# Nanobody mutations at the interface with a Clostridium Imm63 protein

The target is an Imm63 family immunity protein from Clostridium.

Target sequence: MKKSAYHYVISEKRQEIKHQVTKNLDELLYSTFKYITFEMACDYEVRNRMEGQDFRRLLFNKQLELINLISEEFSLLLKTEIEVILKKYPFKD

Starting nanobody, numbered sequentially like the target: EVQLVESGGGLVQAGGSLRLSCVASGIISFMLYMAWYRQPPGNERDWVATIRASKLDYADSVKGRFTVSRDNAKNTLYLQMNSLEPEDTATYYCWDNLIRIWGQGTLVTVSS

In silico complex, binder last:
Amino acid sequence: MKKSAYHYVISEKRQEIKHQVTKNLDELLYSTFKYITFEMACDYEVRNRMEGQDFRRLLFNKQLELINLISEEFSLLLKTEIEVILKKYPFKD
Amino acid sequence: EVQLVESGGGLVQAGGSLRLSCVASGIISFMLYMAWYRQPPGNERDWVATIRASKLDYADSVKGRFTVSRDNAKNTLYLQMNSLEPEDTATYYCWDNLIRIWGQGTLVTVSS
């Protein structure tokens, strides 16, 4: 009984630490791939710029496409961030 | 609401150095696509430098003398200006290319 409770407490502590490390890694990976896909999307937009259209349309759409190839979860997170930006600073065509 | 506030301008002798800061407030996505511009007295606003994610580009007139850096933890963009010349006299503005806003500007005067 006491030995089993001790092992249970240690196991819960180890799971909590592992969960926290995994969360930090996911956050780092998201930031890294957001940066990389943004760079790629900027290069794409400059080469394919459509006159008379807010350049952010191609930029954001391309970034979302690229990051989705890496992770659907990251794509949803990025879409939420872009929606916040556009609520305050909508496209101006 | 996002605001950009420049600071660090002032009077400096030719050959001197200044560091300008541009602090962003509000929701900004890591200041990923920013630029510095300057407006000499009585003239149009001229491009100085751009930072796009990790890429830096400089106008020919400032290459080797000016350096852009970014501190994402402080939401701050920097312009380190060395070997200043009287021709660098201008109001310096930061620009956020994603939300298309200007700061209010900071005046740099370089005396002979």
């Amino acid at each position: 009984m006491k030995k089993s409770a001790y092992h249970y407490v240690i196991s819960e502590k180890r799971q909590e630490i592992k969960h926290q490390v995994t969360k930090n890694l996911d956050e780092l990976l998201y930031s890294t791939f957001k940066y990389i896909t943004f760079e790629m999307a900027c290069d794409y937009e400059v080469r394919n710029r459509m006159e008379g259209q807010d350049f952010r349309r191609l930029l954001f759409n391309k970034q979302l496409e690229l990051i989705n190839l890496i992770s659907e979860e990251f794509s949803l997170l990025l879409k939420t961030e872009i929606e916040v930006i556009l609520k305050k600073y909508p496209f101006k065509d | 609401e996002v605001q950009l506030v420049e600071s660090g301008g002032g009077l400096v002798q030719a050959g001197g150095s200044l560091r300008l800061s541009c602090v962003a407030s509000g929701i900004i996505s890591f200041m990923l696509y920013m630029a510095w511009y300057r407006q000499p007295p009585g003239n149009e606003r001229d491009w100085v430098a751009t930072i796009r994610a990790s890429k830096l580009d400089y106008a020919d007139s400032v290459k080797g003398r000016f350096t852009v850096s970014r501190d994402n933890a402080k939401n701050t963009l920097y312009l380190q200006m060395n070997s200043l010349e009287p021709e660098d006299t201008a109001t310096y503005y930061c620009w956020d290319n994603l939300i298309r806003i200007w700061g209010q500007g900071t005046l740099v005067t370089v005396s002979s």

Every structure and binding outcome described here is computed, not measured.

## Early contacts across the CDR loops

S54→R in CDR2 leaves predicted binding essentially unchanged. The serine only grazes target Y35 and E39, whereas arginine forms a salt bridge with E39. The added ion pair brings no evident benefit, and the starting design remains the template.

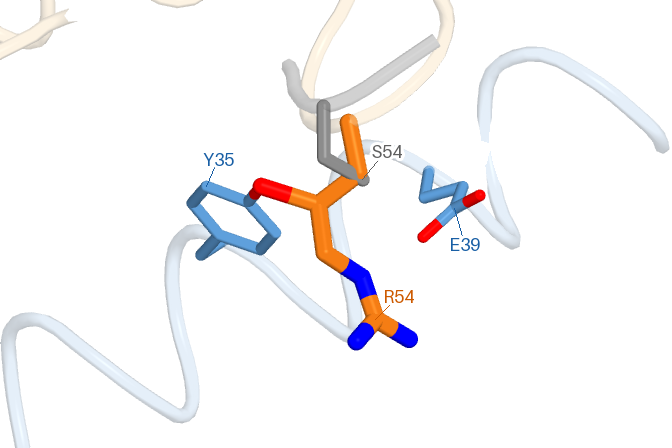
S54→R beside target Y35 and E39, with the old side chain gray, the new one orange and target residues blue. Only one of the repeated predictions is pictured each time, with dashes for its possible hydrogen bonds; some don't hold up in repeat predictions, and the text doesn't count them.

Together, S29→T and Y33→T in CDR1 are predicted to diminish binding sharply. The variant has no reliable docked position. In the template, S29 lies at the fringe of target K34 and E81, while Y33 rests against target F38 and F55. Losing the ring is the likelier cause, although the mutations are not separated.

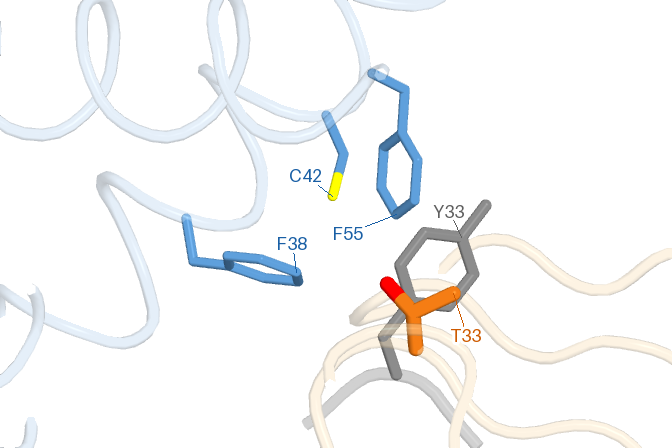
Y33→T with target F38, C42 and F55.

With N97→K in CDR3, computed binding goes up. Asparagine scarcely reaches target F55, but lysine lies against it, probably using its long aliphatic stem to cover the ring. This variant becomes the template.

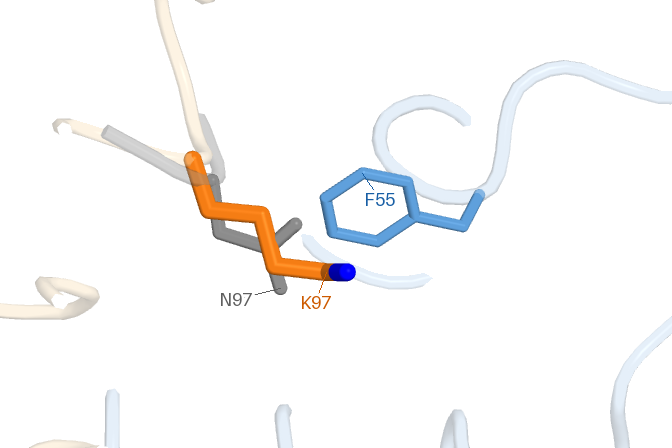
N97→K beside target F55.

Combining S54→V in CDR2 with I99→S in CDR3 greatly reduces predicted binding. In the current template, S54 contacts target Y35 and hydrogen-bonds to it and to E39, while I99 leans on target Y89. The variant removes a hydroxyl at one site and a hydrophobic side chain at the other. Either could explain why it cannot be placed reliably, and neither is kept.

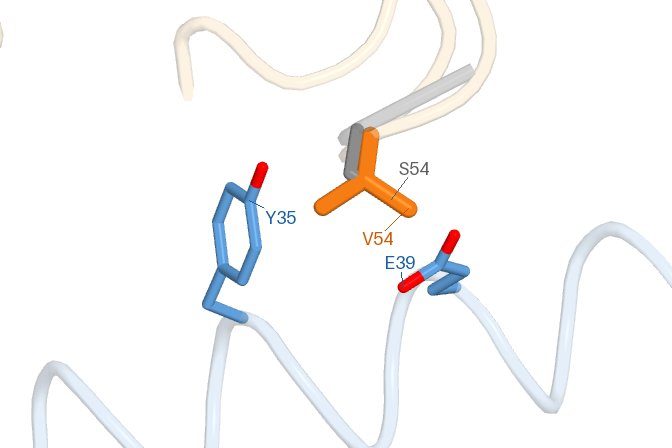
S54→V near target Y35 and E39, with the variant laid onto the template's pose.

## The helix face from Y35 to R49

L32→F in CDR1 and R52→E in CDR2 are jointly predicted to boost binding substantially. L32 touches target Y35 and F38, and the larger phenylalanine extends this coverage to E39 and C42. R52 contacts target C42 and pairs with D43, whereas glutamate forms a salt bridge with target R49.

The pose also shifts. Binder F30 settles against target Y35 and F38, Y33 leaves F38 and gains a hydrogen bond to target E45, and S54 loses its bond to E39. Broader aromatic packing and the new charge pairing may both contribute, and the two mutations enter the template together.

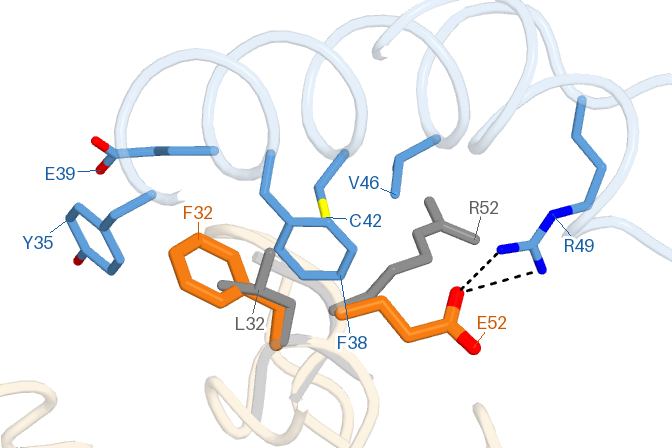
L32→F and R52→E with target Y35, F38, E39, C42, V46 and R49, the old binder laid onto the new pose.

Predicted binding holds steady with F30→Y in CDR1. Both rings sit against target Y35 and F38, so the hydroxyl appears to be tolerated without adding anything. The template keeps F30.

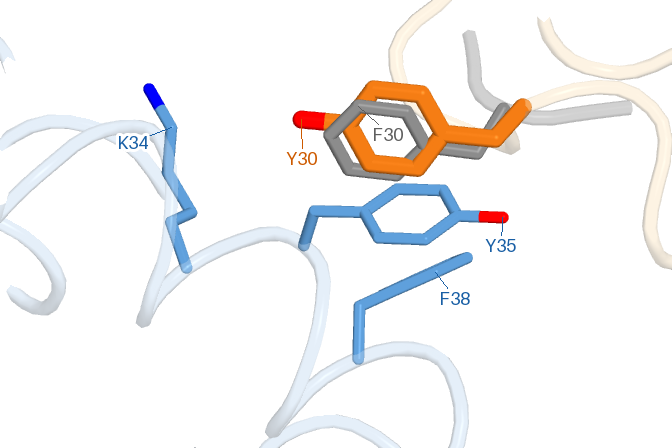
F30→Y beside target K34, Y35 and F38.

Computed binding goes down steeply when Y33→M accompanies E52→Y. The template's Y33 fits among target C42, V46, F55 and L59 and hydrogen-bonds to E45. Methionine is hydrophobic but has neither ring nor hydroxyl, and tyrosine at 52 cannot form the salt bridge to target R49. No dependable complex emerges, and the two losses cannot be weighed separately.

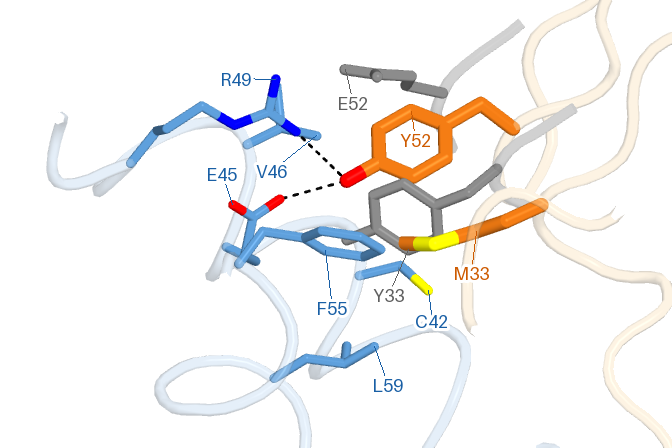
Y33→M and E52→Y with target C42, E45, V46, R49, F55 and L59.

## CDR1 and the surface around F38 and I85

I28→L in CDR1 makes no appreciable difference to predicted binding. Either isomer makes a hydrophobic contact with target I85, suggesting that branching matters little here. I28 stays in the template.

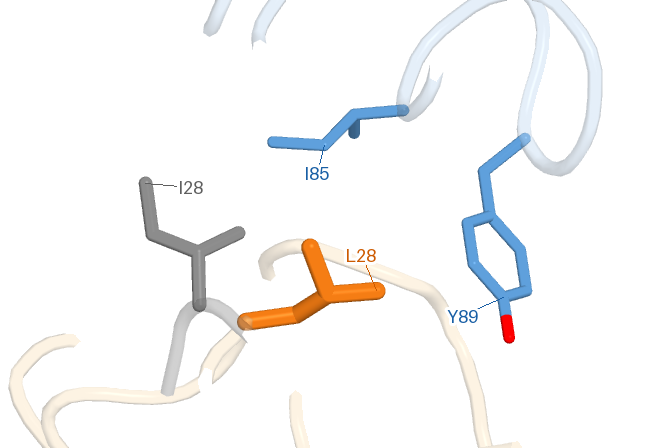
I28→L near target I85 and Y89.

The pair F30→M in CDR1 and I101→W in CDR3 is predicted to diminish binding. Methionine retains the contact with target F38 but loses Y35, while position 101 only brushes target Y89 with either side chain. The contacts point toward the missing ring at 30, although a cost from the bulky tryptophan is not excluded.

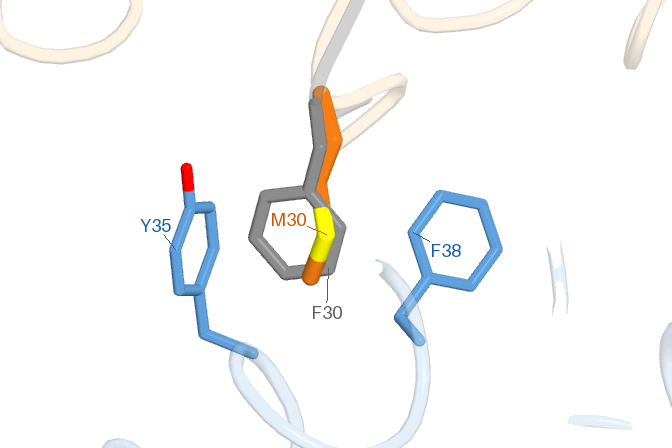
F30→M beside target Y35 and F38.

Predicted binding is also reduced by F32→W. Tryptophan keeps target F38, E39 and C42 but gives up Y35. Its larger ring system probably fits this stretch of helix less well, and the template retains phenylalanine.

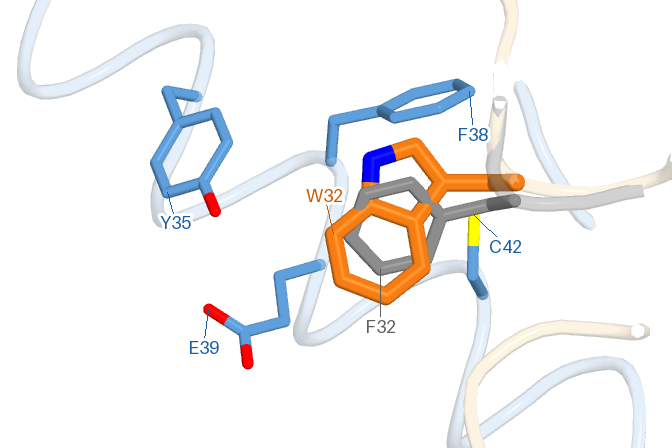
F32→W with target Y35, F38, E39 and C42.

## CDR3 and the F55 patch

When I28→L is combined with L98→I in CDR3, computed binding goes down. L98 nestles against target F55, R56 and F60. Isoleucine keeps the backbone hydrogen bond to R56 but trades packing against that residue for contact with F38. Nearby, binder I99 moves from target Y89 to I85, and L28 has no stable contact. Because I28→L alone is neutral, the β-branched residue at 98 is the likelier source of the decline.

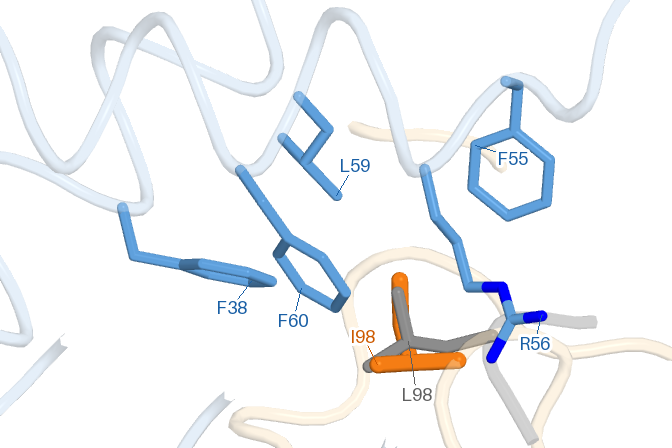
L98→I with target F38, F55, R56, L59 and F60.

Y33→S with K97→Y reduces predicted binding severely. Serine is too short to reproduce the tyrosine's packing or, probably, its reach to target E45. Replacing K97 removes a positive charge close to target R49, but also changes the side chain resting on F55. Any relief of repulsion is evidently insufficient, as the modelled complex has no trustworthy arrangement.

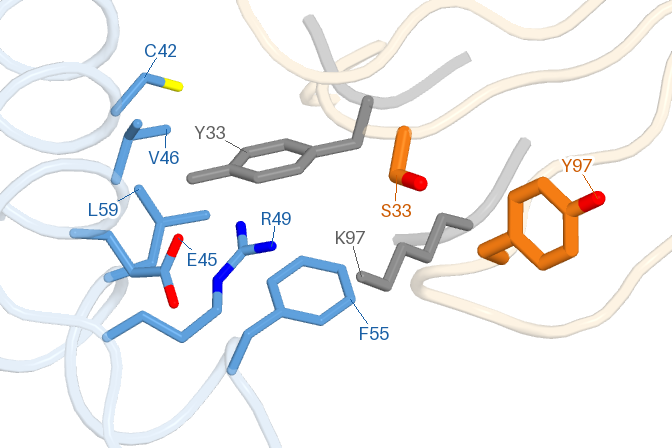
Y33→S and K97→Y with target C42, E45, V46, R49, F55 and L59.

Back in CDR1, predicted binding is about the same with F30→W. Tryptophan preserves the contacts with target Y35 and F38 and also reaches K34. Position 30 thus seems more tolerant of ring size than position 32, but the template is unaltered.

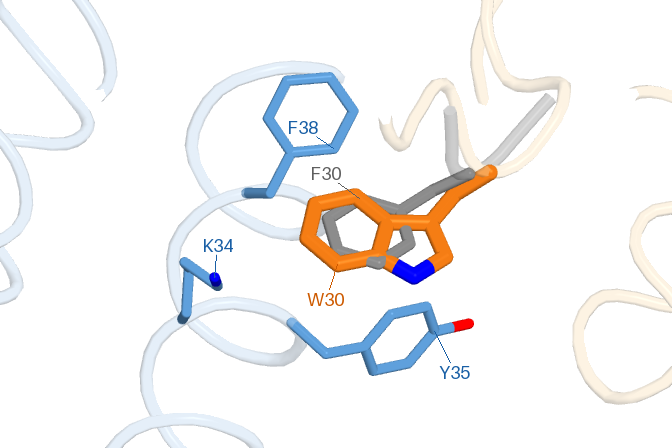
F30→W beside target K34, Y35 and F38.

A53→G in CDR2 together with L98→F improves predicted binding. Glycine largely gives up the alanine's contacts with target C42 and D43. Phenylalanine keeps the leucine's packing and backbone hydrogen bond while adding target F38 and L59, and binder Y33 regains F38 at the expense of V46. Fuller coverage of this hydrophobic patch is a plausible explanation, although the glycine may also contribute. Both mutations join the template.

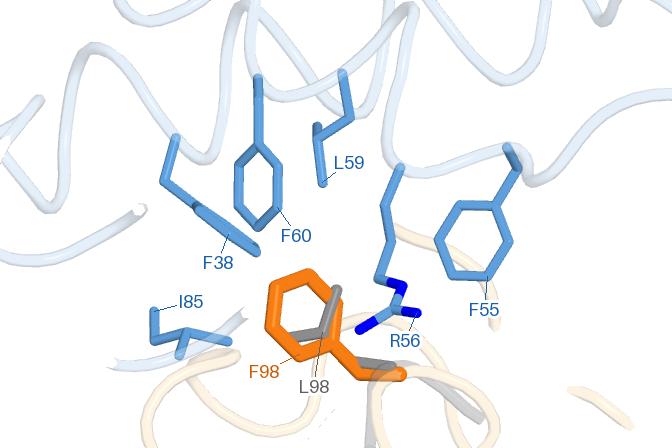
L98→F with target F38, F55, R56, L59, F60 and I85.

## The aromatic contacts around F38

Y33→N paired with E52→Y is predicted to diminish binding drastically. Asparagine can form hydrogen bonds, but lacks the ring that spans target F38, C42, F55 and L59. The charge facing target R49 is also lost, and the prediction cannot place the nanobody with any certainty.

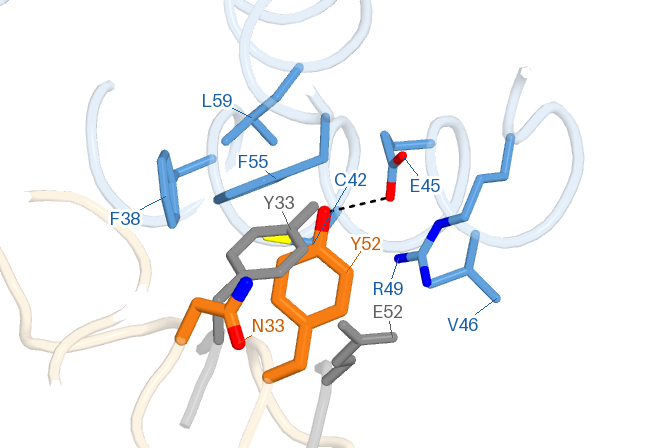
Y33→N and E52→Y with target F38, C42, E45, V46, R49, F55 and L59.

With S29→T and F32→Y, predicted binding is reduced. Position 29 remains marginal to target F38. Y32 gains hydrogen bonds to target Y35 and E39 but no longer packs against Y35, and binder Y33 slips from F38 to V46. The new bonds may not repay the disturbed packing and the cost of desolvating a hydroxyl, though the threonine could share responsibility.

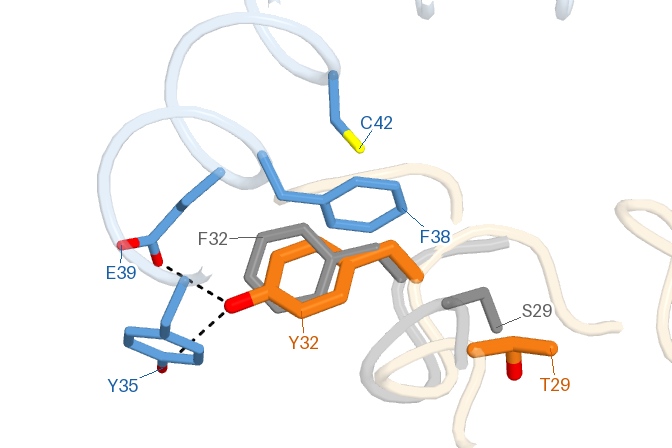
F32→Y and S29→T with target Y35, F38, E39 and C42.

F98→A sends computed binding far down. The backbone hydrogen bond to target R56 survives, but the packing against F38, F55, R56, L59 and F60 disappears, and binder Y33 also loses F38. This single mutation indicates that the backbone bond cannot compensate for a missing hydrophobic side chain, and the template keeps F98.

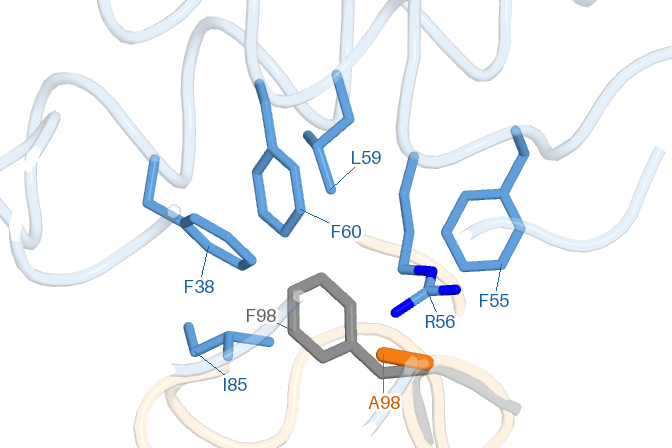
F98→A with target F38, F55, R56, L59, F60 and I85.

## What the target asks of a binder

The best design carries L32→F, R52→E, A53→G, N97→K and L98→F. Its interface is modelled with confidence, and its predicted binding is greatly improved over the start.

Final sequence: EVQLVESGGGLVQAGGSLRLSCVASGIISFMFYMAWYRQPPGNERDWVATIEGSKLDYADSVKGRFTVSRDNAKNTLYLQMNSLEPEDTATYYCWDKFIRIWGQGTLVTVSS

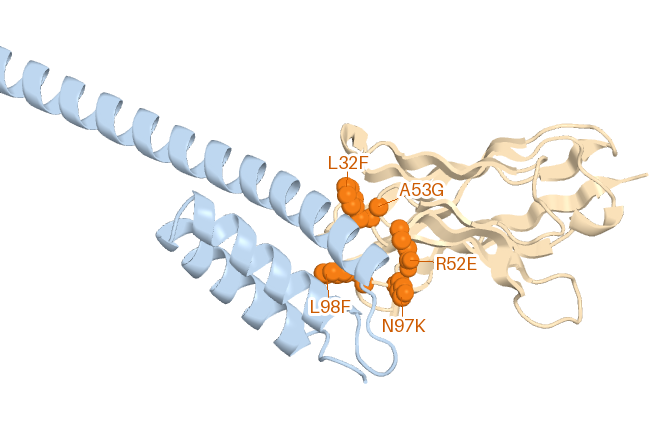
The final complex, with the target pale blue, the binder pale orange and side chains that differ from the start as orange spheres.

The predictions favor aromatic coverage of the target surface formed by Y35, F38, C42, F55, L59 and F60. Binder position 98 needs a large hydrophobic side chain, with phenylalanine in the best design. Position 32 favors phenylalanine over tryptophan and probably tyrosine, whereas position 30 accepts all three. Y33 supplies both packing and a hydrogen bond to target E45. Every variant replacing it fares far worse in the predictions, although each also carries a second mutation.

Around this core, the predictions favor lysine over asparagine at 97, against target F55, despite the nearby positive charge of R49. They also support glutamate at 52 facing that arginine, though its contribution is never isolated. Isoleucine or leucine at 28 suits target I85, and the best design keeps I99 against target Y89.

The changes to avoid, on these predictions, are shrinking position 98, removing the ring at 33, enlarging 32 and probably placing a β-branched residue at 98. An added salt bridge or hydrogen bond is not enough in itself to raise computed binding, and appears to be a poor exchange for aromatic packing.